# A nanobody against a DUF6993 protein, swap by swap

The target is a DUF6993 domain-containing protein from Micrococcaceae: MATTSAVESTLKTLAAGNPKPDRETLRAALVSAGIPEANVEVSVSRTPTGLEVDAMEAAALAGESCVMGQIRDGGVVVTVLPVLATGKCFVGDSR

The starting nanobody is: EVQLVESGGGVVQPGGSLRLSCVASRIPFSTVIFAWYRQTPGNQRDWLATIISKDHASYADSVKGRFTVSRDNAKNTVYLQMNSLRPEDTALYYCRDLNNNYWGQGTLVTVSS

The site takes in target helix residues T10, T13, L14, A16, G17, E24, T25, A28, A29 and S32, plus loop residues N18, K20, P21 and D22. Numbering is sequential along each chain, with no antibody scheme. All structures and binding effects here are computed, not measured, and may be mistaken.

At the outset, the binder's I33 (CDR1) rests on target T13, and its I52 (CDR2) lies against L14, T25, A28 and A29. Binder H56 (CDR2) meets target E24 and A28, L98 (CDR3) meets T13 and G17, and framework W47 covers G17 and N18. Each mutant is built from, and compared with, the best design so far: the working design.

## The helix surfaces and the loop

Q: Does I33F sacrifice binding strength?

A: No, predicted strength improves. Isoleucine reaches only target T13, while phenylalanine also meets L14 and A29. The larger ring probably helps by covering more nonpolar surface. This mutant becomes the working design.

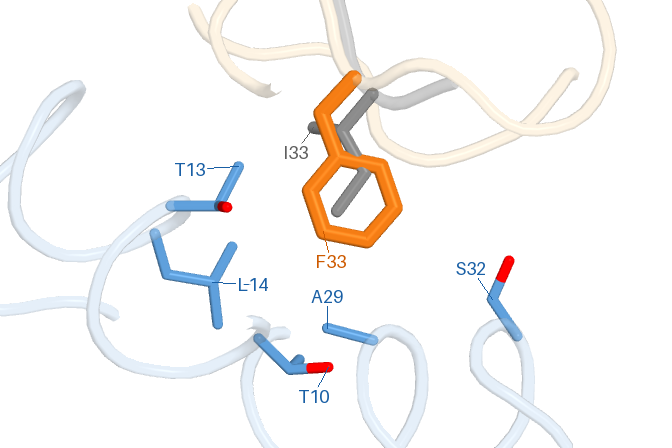
I33F beside target T13, L14 and A29, with the old side chain gray, the new one orange and target residues blue. These views use one predicted model apiece and draw its polar contacts as dashes; the text follows the consensus of the predictions, so the two can differ.

Q: After F33M+I52V+H56Y, how does the binder compare with the working design?

A: It is predicted to bind far worse. The mutant has no reliable placement, so its contacts are unknown. Binder F33 and I52 share the patch around target A29, and H56 touches A28. Losing a ring and shortening its neighbor may loosen that fit, but no single swap can be blamed.

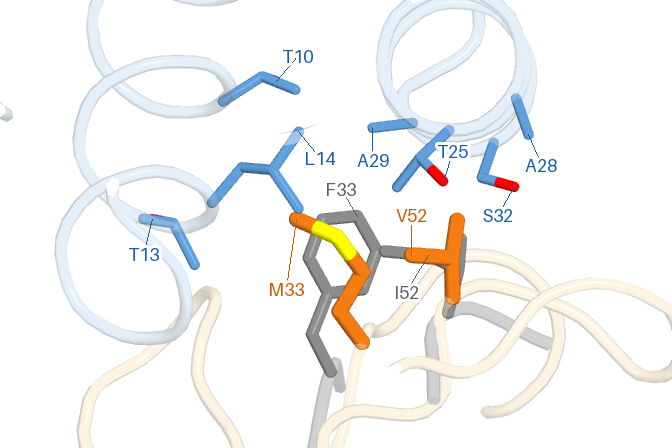
I52V and F33M near target T13, L14, A28 and A29.

Q: Does F33I+S58E+L98M improve affinity?

A: Yes, predicted affinity rises sharply. In CDR2, S58 only grazes target D22 and T25. The longer E58 hydrogen-bonds to N18, T25 and the backbone of D22, and lies against P21. Those bonds plausibly outweigh repulsion from D22's negative side chain.

Meanwhile, binder position 33 retreats to target T13 alone, and position 98 shifts from G17 to A16. Binder I52 loses target T25, and R96 (CDR3) loses its bond to the A16 backbone. This comparison cannot divide the credit, and all three swaps enter the working design.

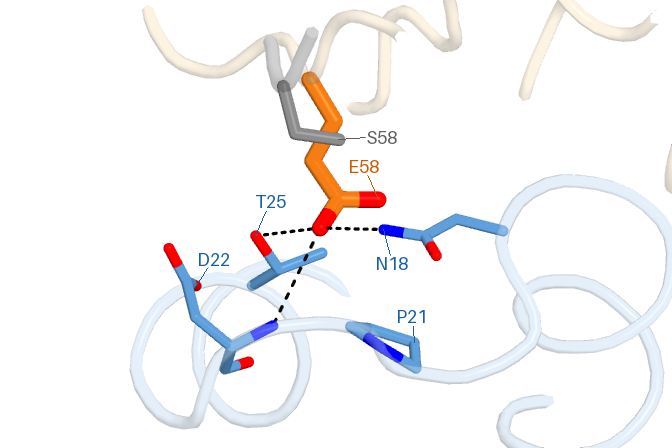
S58E among target N18, P21, D22 and T25.

## CDR2 and its neighbors

Q: Does the I52T mutant lose affinity?

A: Yes, the predicted loss is large, and the binding position becomes uncertain. Binder I52 sits on target L14, A28 and A29, all nonpolar. Threonine is smaller and brings a hydroxyl, which likely suits that surface poorly.

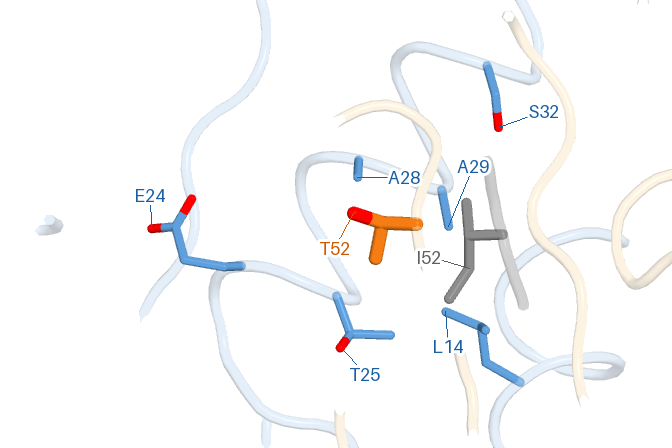
I52T facing target L14, A28 and A29.

Q: Which binds more strongly, E58S or the working design?

A: The working design, by a wide predicted margin. With serine restored, no dependable complex emerges. Serine is probably too short to bridge target N18, T25 and the D22 backbone. This lone reversal points to glutamate as a major part of the earlier gain.

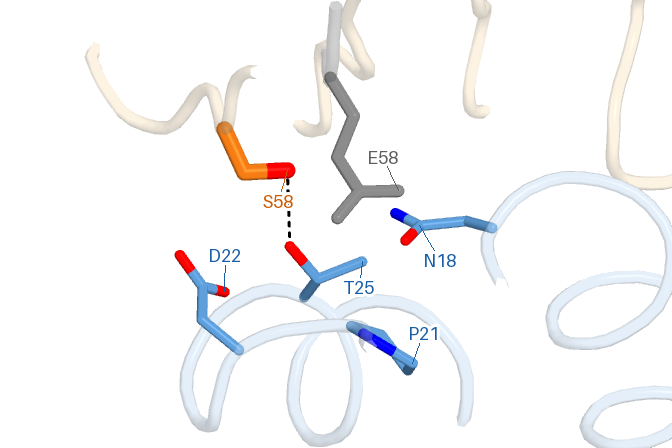
E58S beside target N18, P21, D22 and T25.

Q: Does I52Y cost binding strength?

A: Yes, a great deal in the prediction, and the mutant cannot be placed with confidence. Tyrosine may be too bulky for the space isoleucine fills against target L14, A28 and A29. With both a smaller and a larger residue faring badly, shape seems to matter.

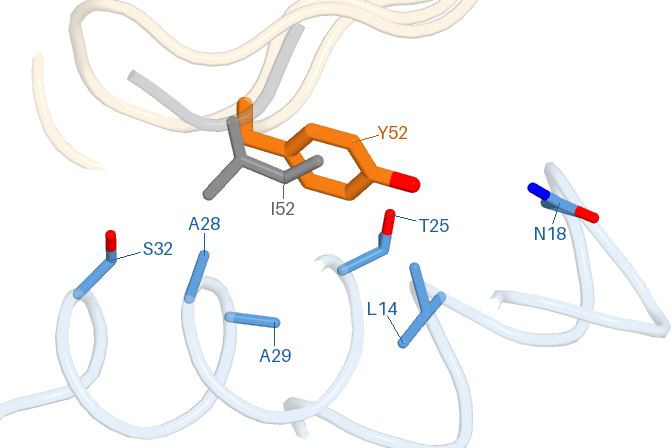
I52Y near target L14, T25, A28 and A29.

Q: How does the binder fare after E58T?

A: Its computed binding is much weaker, with no settled orientation. Threonine removes the like-charge pairing with target D22 but, like serine, probably lacks the reach to replace glutamate's hydrogen bonds.

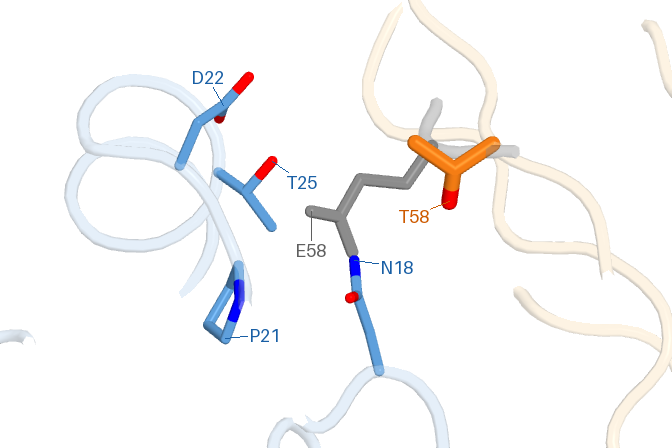
E58T next to target N18, D22 and T25.

Q: Can you tell me whether H56D+E58K+R96G improves affinity?

A: It does not: predicted affinity drops steeply, and the new contacts are unresolved. Binder H56 lies along target E24, T25 and A28 and hydrogen-bonds to T25, so aspartate there could be repelled by E24. Lysine at 58 might complement target D22, but cannot accept hydrogen bonds as glutamate does. Binder R96 only skims target A16 beforehand. The three effects cannot be separated.

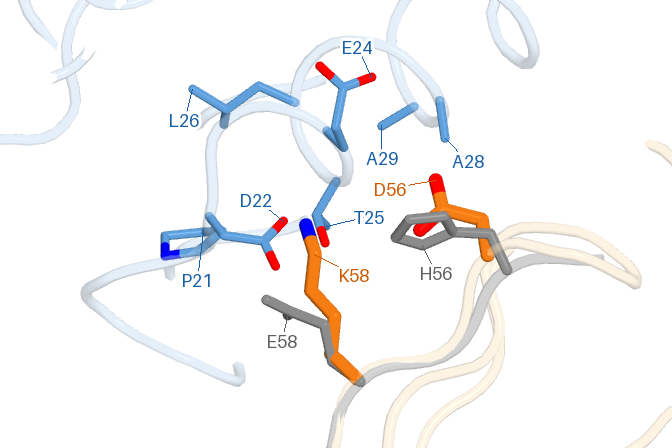
E58K and H56D near target D22, E24 and T25, with the mutant overlaid on the earlier design's pose.

Q: Does the V32S+E58D+M98L mutant give up affinity?

A: Yes, the expected loss is large. Binder D58 keeps the bond to target N18 and stays near D22's charge, but loses P21, T25 and the D22 backbone. The shorter acid seems to keep glutamate's drawback with less of its benefit, though it is not tested alone.

Binder L98 spreads over target T13, A16 and G17, while position 32 (CDR1) makes no consistent contact either way. Binder I52 trades target L14 for T25, and H56 gains a bond to the T25 backbone.

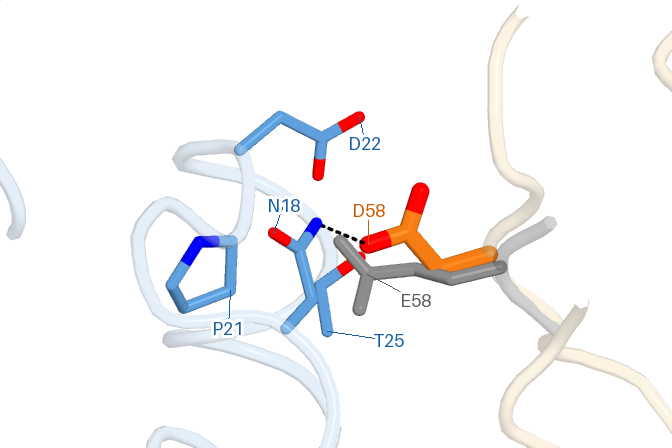
E58D with target N18, P21, D22 and T25.

Q: Rank I33F+I52L+N99S against the working design: which binds more strongly?

A: The working design is predicted to be much stronger. Binder F33 meets target L14, A29 and S32 but leaves T13. Leucine at 52 keeps isoleucine's partners and adds target T25, while position 99 (CDR3) only brushes T13 before and after. The contacts do not explain so large a drop, though leucine's different branching might displace the neighboring ring.

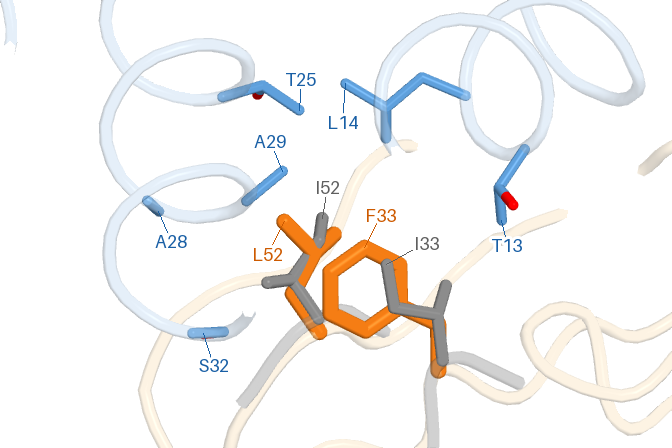
I52L and I33F against target L14, A28, A29 and S32.

## Around target T13, A16 and T25

Q: Does I33F+H56Y+M98L sacrifice binding strength?

A: No, modelled strength improves. Binder F33 extends from target T13 to T10, L14 and A29. Y56 keeps histidine's contacts with target E24, T25 and A28 and hydrogen-bonds to both the side chain and backbone of T25. A ring tipped with a hydroxyl plausibly suits this partly polar surface. Binder position 98 moves from target A16 to G17.

Elsewhere, the binder's framework Y37 and its R96 gain bonds to the target backbone at G17 and A16, respectively. Binder I52 exchanges target L14 for T25, and E58 lies less closely against N18 while still bonding to it. The three swaps are carried forward together.

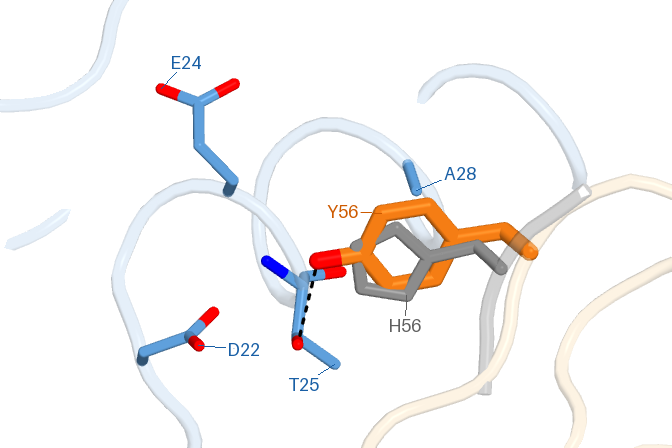
H56Y alongside target E24, T25 and A28.

Q: Following N99D, how does binding compare?

A: It is predicted to be weaker. Binder N99 rests against target T13, whereas aspartate hardly reaches it. The two are similar in size, so the likely cost is placing a charge, which prefers water, against an uncharged surface.

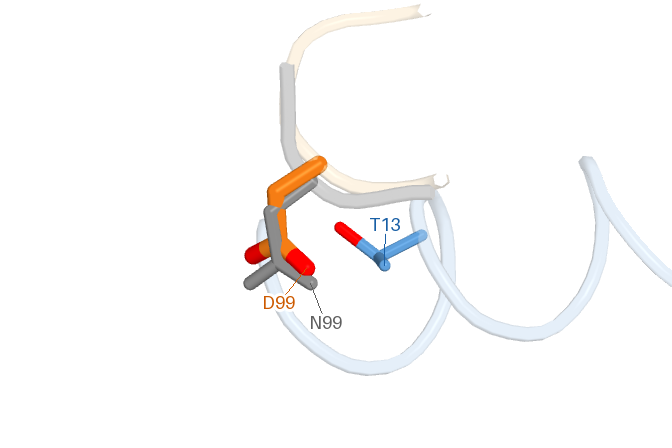
N99D beside target T13.

Q: Does Y56P+E58L+R96I raise affinity?

A: No, computed affinity falls a long way, and no trustworthy arrangement is found. These swaps remove side chains that hydrogen-bond to target T25, N18 and the backbones of D22 and A16. None of the replacements can make such bonds, and proline may also distort CDR2. Their separate costs are unknown.

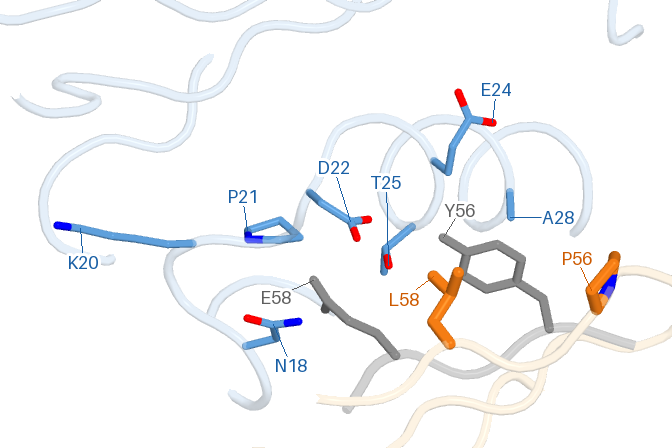
E58L and Y56P near target N18, D22, E24 and T25.

Q: Is affinity lost with R96H?

A: Yes, predicted affinity declines. Binder R96 hydrogen-bonds to the backbone of target A16, while histidine, probably too short, makes no lasting contact. Binder L98 picks up contact with A16, apparently too little to compensate.

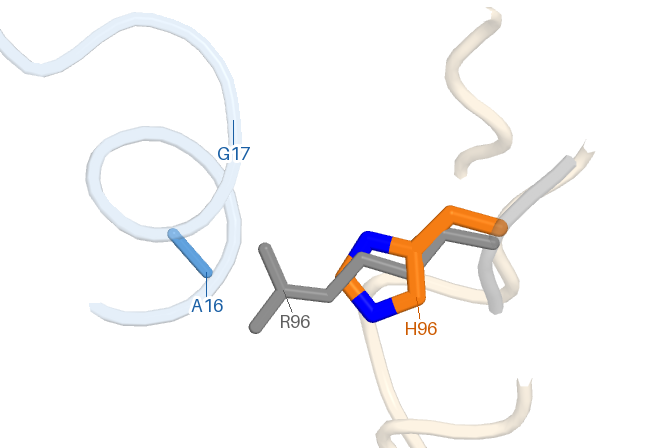
R96H near target A16 and G17.

## The patch around target L14 and A29

Q: Which binds more strongly, F33I or the working design?

A: Neither; they look equivalent in the prediction, so F33 stays. Isoleucine keeps target T13 but gives up T10, L14 and A29. Binder E58 loses its bond to target N18 and gains contact with D22, and binder N99 slips off T13. The contacts do not explain the tie, but it suggests that the last gain owed more to H56Y, M98L or both than to the ring at 33.

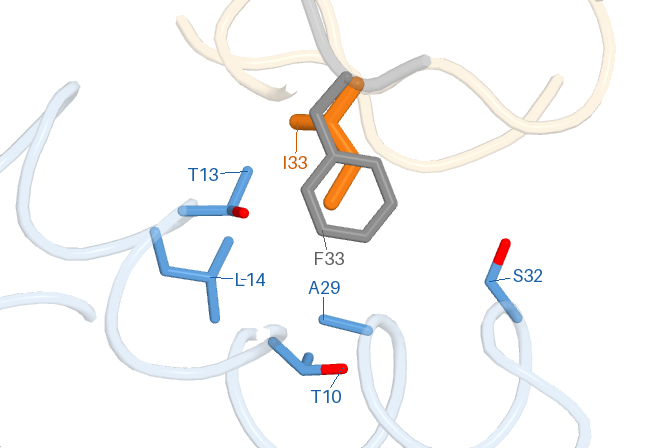
F33I facing target T10, T13, L14 and A29.

Q: Does F33I+I52E+E58Y cost binding strength?

A: Yes, the predicted cost is large, and the binder's placement is unclear. F33I alone is tolerated, which points toward the other swaps. Glutamate at 52 would put a charge against target A28 and A29, and tyrosine at 58 is unlikely to reproduce the bonds to N18 and the D22 backbone.

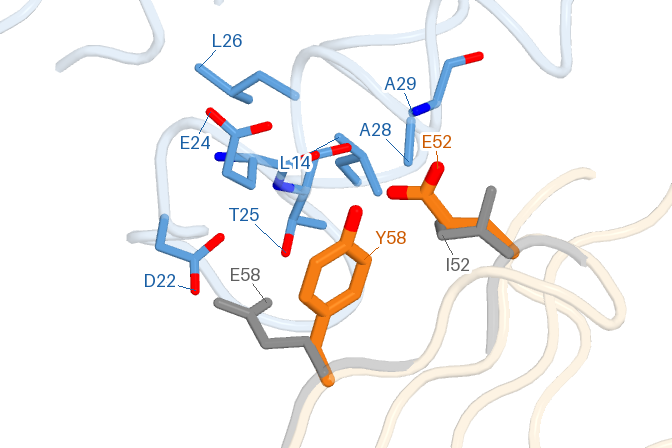
E58Y and I52E near target D22, T25, A28 and A29, with the mutant superimposed on the earlier design's pose.

## What this target wants

The best design overall differs from the start by I33F+H56Y+S58E: EVQLVESGGGVVQPGGSLRLSCVASRIPFSTVFFAWYRQTPGNQRDWLATIISKDYAEYADSVKGRFTVSRDNAKNTVYLQMNSLRPEDTALYYCRDLNNNYWGQGTLVTVSS

It is predicted to bind far better than the starting nanobody, with moderate confidence in the modelled interface.

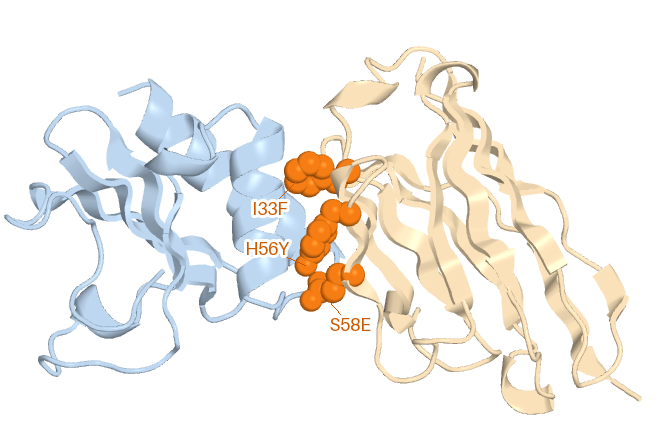
The whole final complex, with the target pale blue, the binder pale orange and side chains that differ from the start as orange spheres.

The predictions favor an interface centered on CDR2. Binder position 58 wants glutamate, long enough to hydrogen-bond to target N18 and the D22 backbone despite the nearby like charge. Position 52 wants isoleucine against target T25, A28 and A29. Tyrosine at 56 fits along target E24, T25 and A28, although its benefit is never isolated.

Around that core, the predictions favor binder R96 reaching the target's A16 backbone and a neutral N99 against T13. Position 33 takes either phenylalanine or isoleucine, with the ring's advantage depending on the surrounding design. Binder L98 and W47 cover target G17, and Y37 bonds to the backbone of A16 and G17, but none of these is tested alone.

The clearest things to avoid, by these predictions, are short side chains at 58, threonine or tyrosine at 52, histidine at 96 and aspartate at 99.